Designing an antibody Fv against a DUF3303 protein

The target is a DUF3303 domain-containing protein from the Terrabacteria group, possibly one domain of it: MLFHITHRHDESTCPLHDEELGNATFGTVLATLEANVDNVIGAWTDPAGHRVFFVVEASDATQILMGLWPIIPAGTADIVPVLDTAKMLAAREEKLKS

The starting design, with its heavy and light chains each numbered sequentially: VH: QVQLQESGPGLVAPSQSLSITCTVSGFSLTNKLLNWVRQPPGKGLEWLGMIAVSGSTSYNSALKSRLSISKDNSKSQVFLKMNSLHTDDTARYYCARTQKGGASYWGQGTTLTVSS VL: DIVLTQSPASLSASVGETVTITCRASGNVDIFLAWYQQKQGKSPQLLVYYAYKLVDGVPSRFSGSGSGTQYSLKINSLQPDDFGSYYCQHQWGGLGTFGGGTKLEIK

Co-folded model of the target and the binder:
Amino acid sequence: MLFHITHRHDESTCPLHDEELGNATFGTVLATLEANVDNVIGAWTDPAGHRVFFVVEASDATQILMGLWPIIPAGTADIVPVLDTAKMLAAREEKLKS
Amino acid sequence: QVQLQESGPGLVAPSQSLSITCTVSGFSLTNKLLNWVRQPPGKGLEWLGMIAVSGSTSYNSALKSRLSISKDNSKSQVFLKMNSLHTDDTARYYCARTQKGGASYWGQGTTLTVSS
Amino acid sequence: DIVLTQSPASLSASVGETVTITCRASGNVDIFLAWYQQKQGKSPQLLVYYAYKLVDGVPSRFSGSGSGTQYSLKINSLQPDDFGSYYCQHQWGGLGTFGGGTKLEIK
């Protein structure tokens, strides 16, 4: 199952100018996601906006929590189940033909 | 189906270098983290290091100065290199894929003997 | 680095008995703890992940428990196929470690 994840922090928790903190949090989260979720489809950073974005596959909610563990203290995550748009459109097209 | 297969030289002299290859199939190295683990004869498992999807690596701190892990995504291969071999490096070497915080898929391992 | 201390190092038990193997971490591992079974001459097999979750196909007589620094693997009603070596493992943030192992032998 696909999930779109937005993690947001703010100026008070931002590790951008703190090498040790940054390495322990955002420098660690990709490897931690890779070790826990079924697949990491993509990851993107918006440093000026204090956001990080992920798309992952997971089958167990614990996988996502444990994958995000390094950055949970730094901010909050919005976790939204999503569909592959091309597959969703293809399934809709097949149903409308019946 | 997920498969991992290790291949290596079998026998190496002390002070030489080791190179072992893990060839994977049934998944992409652009999507999964891999580990190297070894087991000396009659002894326990020892984690050696890992390579992340990005190519970033981490190593067992006791062995870090002698280890190098790399990969070639296009060949579906992960490489373990170890310098300055000792007889204590005699072991079975495994590659393993981690998912859900544990190594769910293991190769059969390849035996390295370090002897004169 | 986290150090995992398993006990006992070896254990003799009879078919039908219940055994418990423990794994103590030198620091908090927050349920990032796995258990493996290894039979003679075979690759390790993952039994338990996230401290308490069984891999699909693992018999329910196996159970993992614990939190923080103290973890256990319990095997109820031992079967002949359960004898072998058991390892705990912690991996987090790209770093990993194994416990020293527990050899479970038939009495």

All structures and outcomes here are computed rather than measured, with binding predicted from a model's assessment of the interface.

What does heavy Gly101→Ser do? This CDR-H3 glycine hydrogen-bonds through its backbone to the target's Ala35 and Asn36. Predicted binding is reduced, and the start remains the running best. The model cannot place the mutant reliably; perhaps the loop, with its present neighbours, takes a side chain poorly.

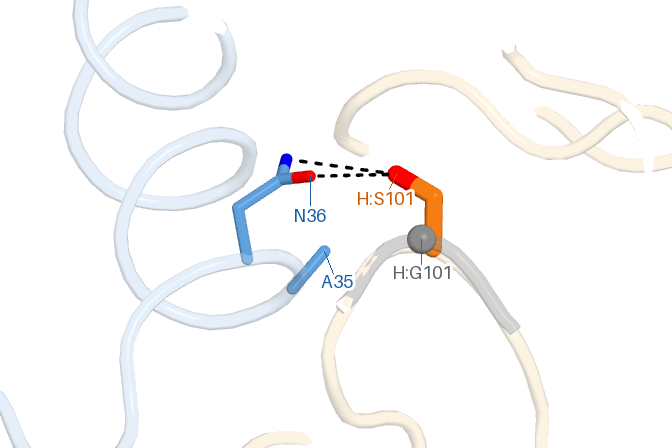
Heavy Gly101→Ser near target Ala35 and Asn36, with the old side chain gray, the new one orange and target residues blue. Throughout, dashed lines are the polar contacts of just the one model drawn; the text follows the consensus of the predictions, so the two can differ.

How about light Tyr50→Phe, in CDR-L2? The tyrosine hydrogen-bonds to target Asn36 and lies against it, Thr62, Gln63 and Met66. The mutation reduces predicted binding and is dropped. No dependable pose emerges, but since only the hydroxyl is removed, its bond to Asn36 probably matters.

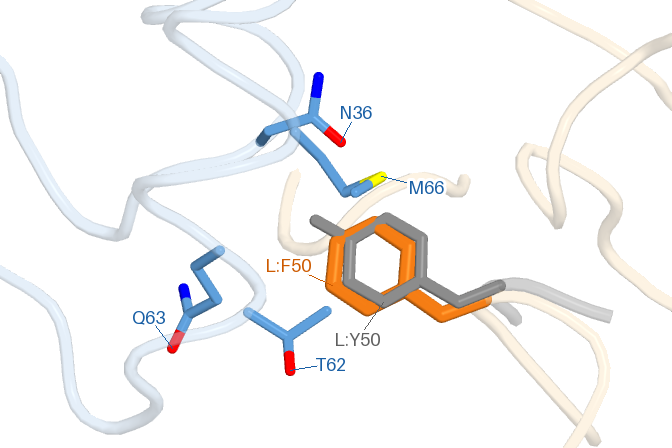
Light Tyr50→Phe with target Asn36, Thr62, Gln63 and Met66.

What if heavy Gly101→Ser comes with heavy Lys100→Asn and light Ile31→Tyr? Besides the glycine's bonds, Lys100 makes backbone bonds to target Ala35 and Asn36 and touches Gln63, while Ile31 in CDR-L1 meets Met66. Predicted binding is improved, giving a new running best. Asn100 keeps the backbone bond to Ala35, loses that to Asn36 and hydrogen-bonds to Gln63. Ser101 adds a bond to Asn36, while Tyr31 only grazes Met66. The new polar contacts may help, and serine's effect evidently depends on its company.

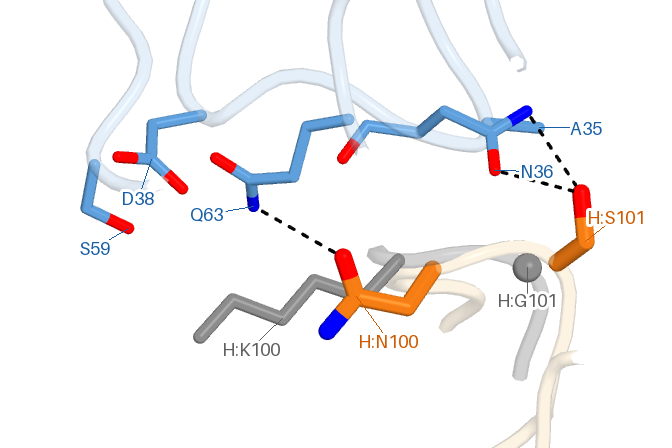
Heavy Lys100→Asn and Gly101→Ser near target Ala35, Asn36 and Gln63.

What follows from heavy Gln99→Val, heavy Ser101→Tyr and light Tyr50→Val? All three original residues hydrogen-bond to target Asn36, and Gln99 in CDR-H3 also bonds to Asp38. Predicted binding is greatly reduced, so the running best stands. The pose is uncertain, but valines cannot make side-chain hydrogen bonds, and tyrosine may crowd position 101.

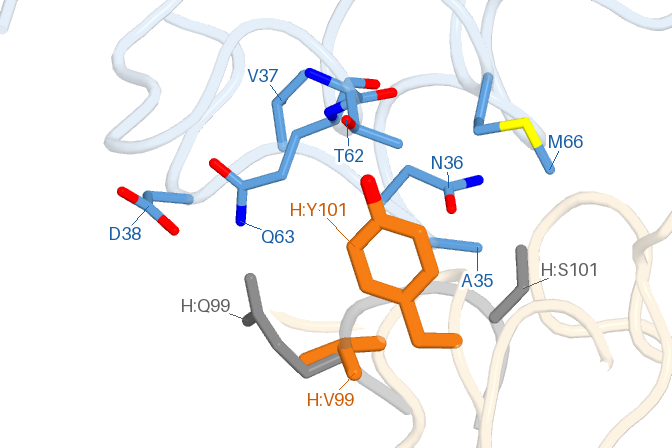
Heavy Ser101→Tyr and Gln99→Val laid onto the earlier pose, near target Ala35, Asn36 and Asp38.

Where do heavy Thr98→Val and light Gly94→Tyr lead? Thr98 in CDR-H3 rests on target Ala35, and Gly94 in CDR-L3 just brushes Ala31. The pair improves predicted binding and is carried forward. Val98 keeps the Ala35 contact, and Tyr94 settles against Ala31. Nonpolar surface plausibly suits these helical alanines, though neither mutation can be credited alone.

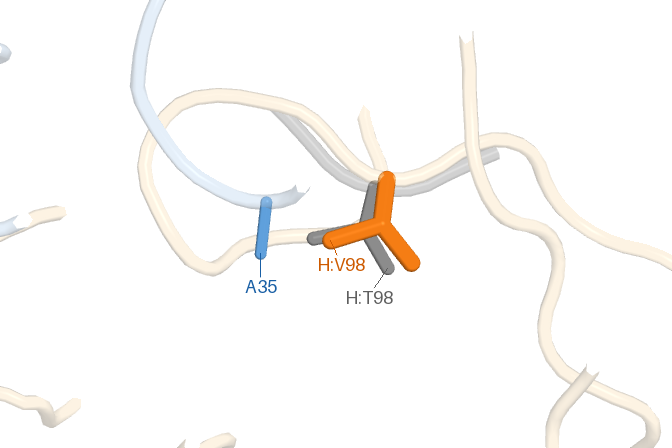
Heavy Thr98→Val beside target Ala35.

What of heavy Leu33→Thr, heavy Gln99→Asn and light Tyr94→Leu? Leu33 in CDR-H1 contacts target Glu34 and Ala35, Gln99 bonds to Asp38, and Tyr94 covers Ala31. Predicted binding is sharply reduced, and none is kept. Without a trustworthy pose we can only infer: asparagine may fall short of Asp38, and the other two may cover the helix less well.

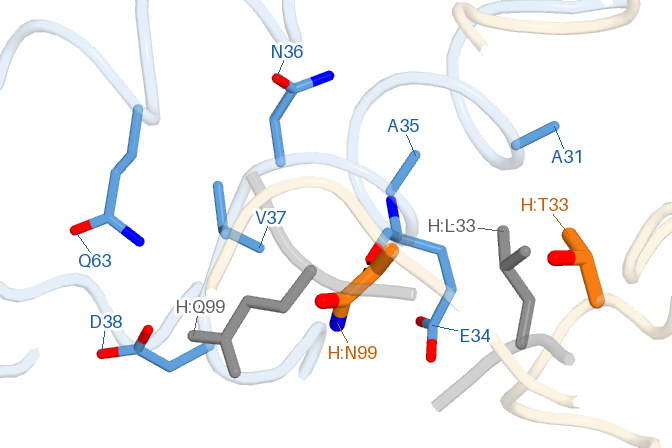
Heavy Gln99→Asn and Leu33→Thr near target Glu34, Ala35 and Asp38.

How do heavy Val98→Ile and Ser101→Met fare? Both original residues meet target Ala35, and the serine also bonds to Asn36. There is a large reduction in predicted binding, leaving the running best in place. The model settles on no pose. Both replacements are bulkier, possibly too much so for a loop this close to the helix.

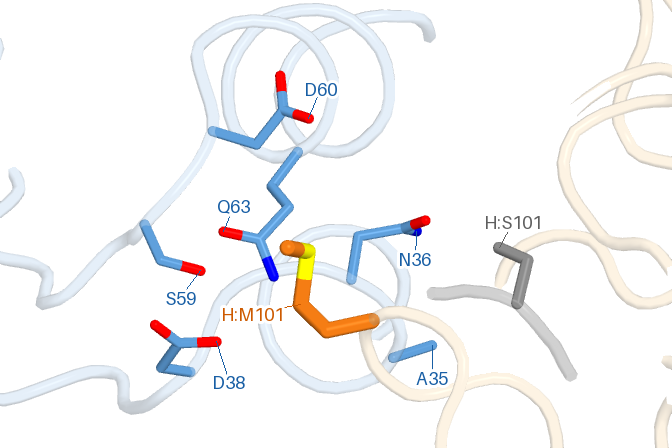
Heavy Ser101→Met laid onto the earlier pose, near target Ala35, Asn36 and Gln63.

What happens with light Phe32→Glu and Gly93→Glu? Phe32 in CDR-L1 nestles against target Thr32, Met66 and Trp69, and the backbone of Gly93 in CDR-L3 bonds to Thr32. Predicted binding is much reduced, and both are discarded. No reliable complex is modelled; two negative charges probably suit this largely hydrophobic patch poorly.

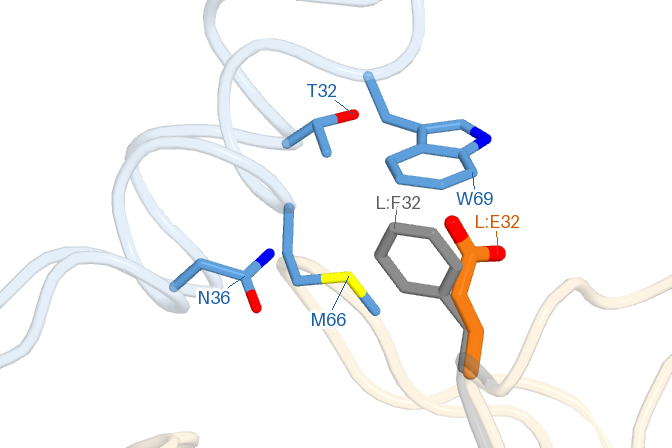
Light Phe32→Glu laid onto the earlier pose, near target Thr32, Met66 and Trp69.

And light Trp92→Tyr? This CDR-L3 tryptophan leans on target Trp69 and Pro70. With this mutation predicted binding is improved, and the design becomes the running best. Tyr92 keeps both contacts and adds Thr32, although heavy Leu33 loses touch with Glu34. The smaller ring may fit better between the two helices.

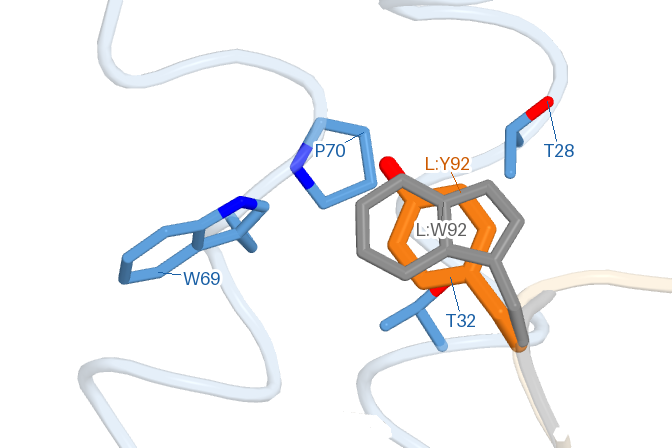
Light Trp92→Tyr with target Thr28, Thr32, Trp69 and Pro70.

What comes of heavy Asn31→Gln, Leu33→Val and Ala52→Thr? In CDR-H1, Asn31 touches target Asn39 and Leu33 touches Ala35, while Ala52 in CDR-H2 skims Glu34. Together they improve predicted binding, and all are kept. Gln31 stays on Asn39, Val33 reaches both Glu34 and Ala35, and Thr52 lightly touches Ala31 and Glu34. A snugger fit along the helix is plausible, but the contributions cannot be separated.

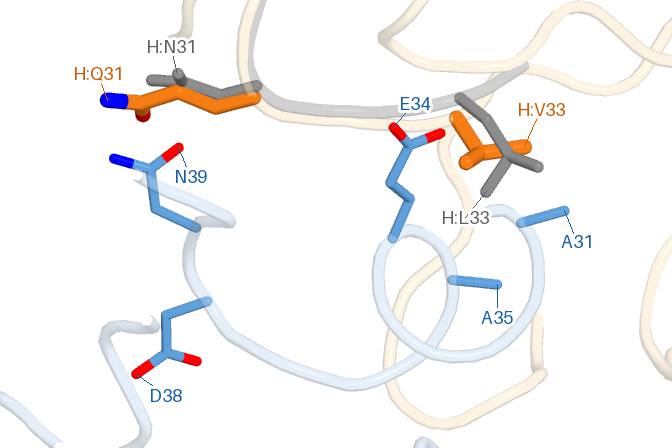
Heavy Leu33→Val and Asn31→Gln near target Glu34, Ala35 and Asn39.

What about light Leu95→Thr, at a CDR-L3 position with no lasting target contact? Predicted binding is essentially unchanged, as is the running best. Threonine makes no steady contact either, which probably explains the indifference.

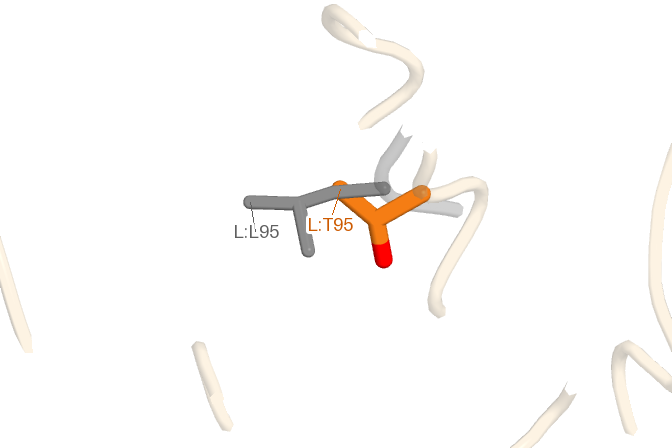
Light Leu95→Thr, with no target residue close enough to draw.

How do light Tyr31→Trp, Tyr50→Ile and Tyr94→Arg play out? Tyr31 grazes target Met66, Tyr50 bonds to Asn36 and touches Thr62 and Met66, and Tyr94 covers Ala31. Predicted binding is reduced, so the tyrosines stay. Trp31 reaches Trp69, and Arg94 trades Ala31 for a bond to Gly27's backbone. Ile50 retains Thr62 and Met66 but loses Asn36, and heavy Val33 loses Ala35. Losing Asn36 may be part of the cost, as phenylalanine at light 50 suggested.

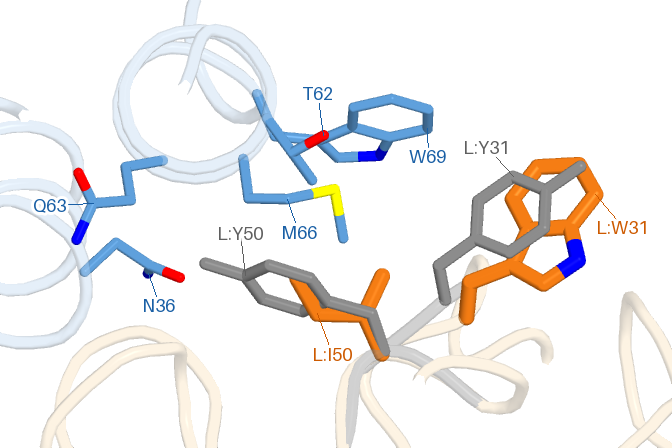
Light Tyr50→Ile and Tyr31→Trp near target Asn36, Thr62, Met66 and Trp69.

What would heavy Val53→Ala, heavy Ala103→Ser and light Lys53→Asn do? Val53 in CDR-H2 touches target Glu34 and bonds to it through its backbone, while Ala103 in CDR-H3 has no steady contact. Lys53 in CDR-L2 forms a salt bridge with Asp60 and bonds to Thr62. The combination reduces predicted binding and is set aside. Ala53 holds Glu34 and Ser103 stays clear, but Asn53 loses both partners. Despite new bonds from heavy Ser54 to Glu34 and Gln99 to Ala35, CDR-H3 loses its bonds to Asp38 and Gln63. Those losses and the missing salt bridge are likely causes.

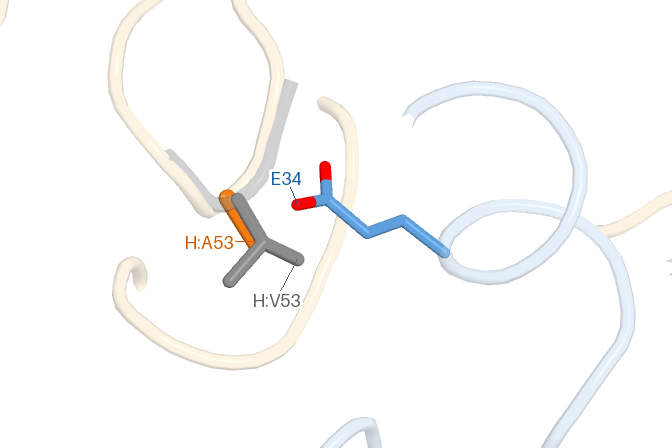
Heavy Val53→Ala beside target Glu34.

And heavy Ser58→Gly, in CDR-H2, where the serine has no persistent target contact? Predicted binding stays about level, and the mutation is not adopted. Glycine also stays off the target, and a new contact between heavy Thr52 and target Ala31 seems to add little.

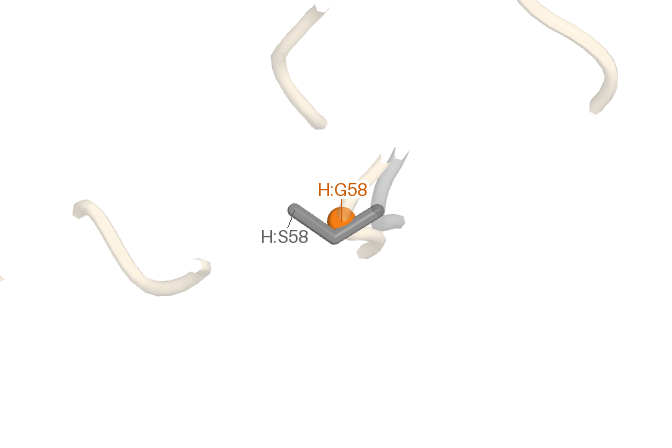
Heavy Ser58→Gly, with no target residue within drawing range.

What of light Val29→Ala, at a CDR-L1 position without regular target contact? It leaves predicted binding about the same, and valine stays. Alanine is likewise out of contact, so the interface presumably feels little.

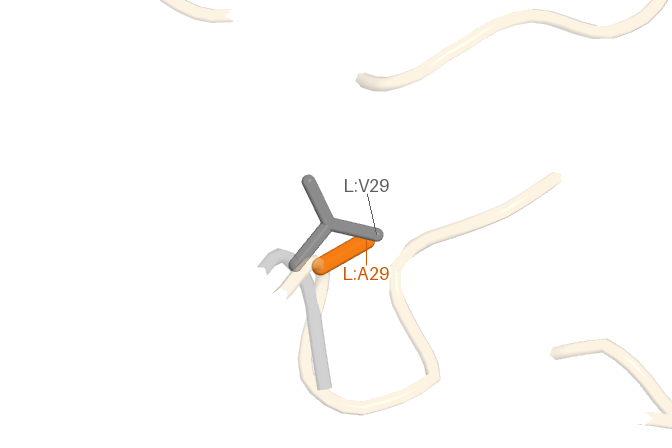
Light Val29→Ala, with no nearby target residue to show.

What does heavy Val53→Pro do, given valine's contact and backbone bond with target Glu34? Predicted binding is effectively unchanged, and the running best holds. Proline still touches Glu34 but, lacking an amide hydrogen, loses the bond, which therefore seems dispensable.

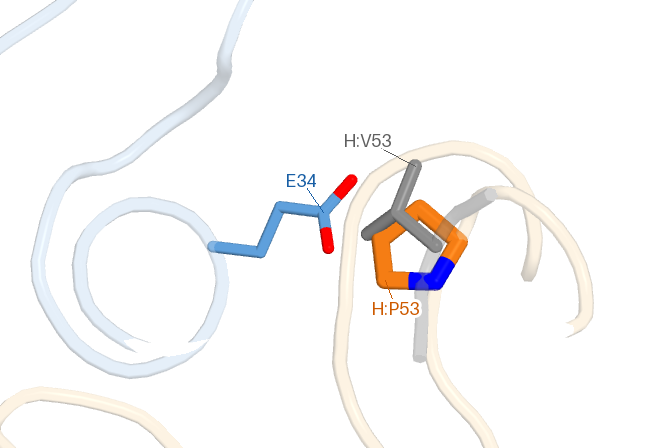
Heavy Val53→Pro beside target Glu34.

The overall best, greatly improved over the start in predicted binding and with a confidently modelled interface, carries heavy Gln31, Val33, Thr52, Val98, Asn100 and Ser101, and light Tyr31, Tyr92 and Tyr94: VH: QVQLQESGPGLVAPSQSLSITCTVSGFSLTQKVLNWVRQPPGKGLEWLGMITVSGSTSYNSALKSRLSISKDNSKSQVFLKMNSLHTDDTARYYCARVQNSGASYWGQGTTLTVSS VL: DIVLTQSPASLSASVGETVTITCRASGNVDYFLAWYQQKQGKSPQLLVYYAYKLVDGVPSRFSGSGSGTQYSLKINSLQPDDFGSYYCQHQYGYLGTFGGGTKLEIK

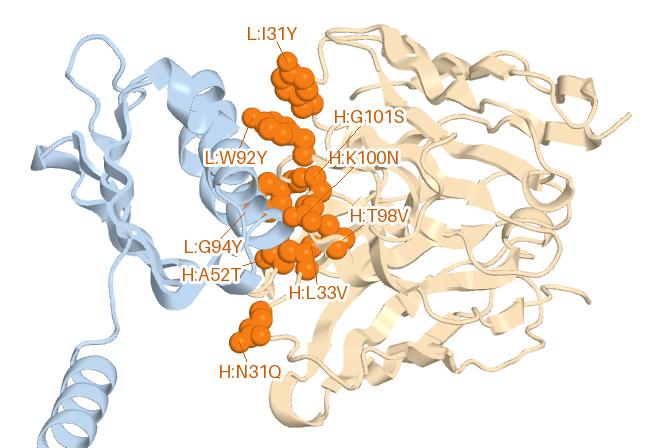
The whole final complex, target pale blue and binder pale orange, with side chains that differ from the start as orange spheres.

So what does this target want? The predictions favor polar partners around its Asn36, Asp38 and Gln63: light Tyr50 with its hydroxyl, heavy Gln99, and heavy Asn100 together with Ser101. They favor compact valines at heavy 33 and 98 against target Ala35, and a positive light Lys53 facing Asp60. They also favor aromatic rings, with light Phe32 and Tyr92 on the patch formed by target Thr32, Met66, Trp69 and Pro70, and light Tyr94 over Ala31.

They argue against removing the hydroxyl at light 50 and, from combined mutations only, against bulk at heavy 101, replacing heavy Gln99 or light Lys53, and acids at light 32 and 93. Heavy 53 and 58 and light 29 and 95 tolerate the single mutations tried, with no predicted gain.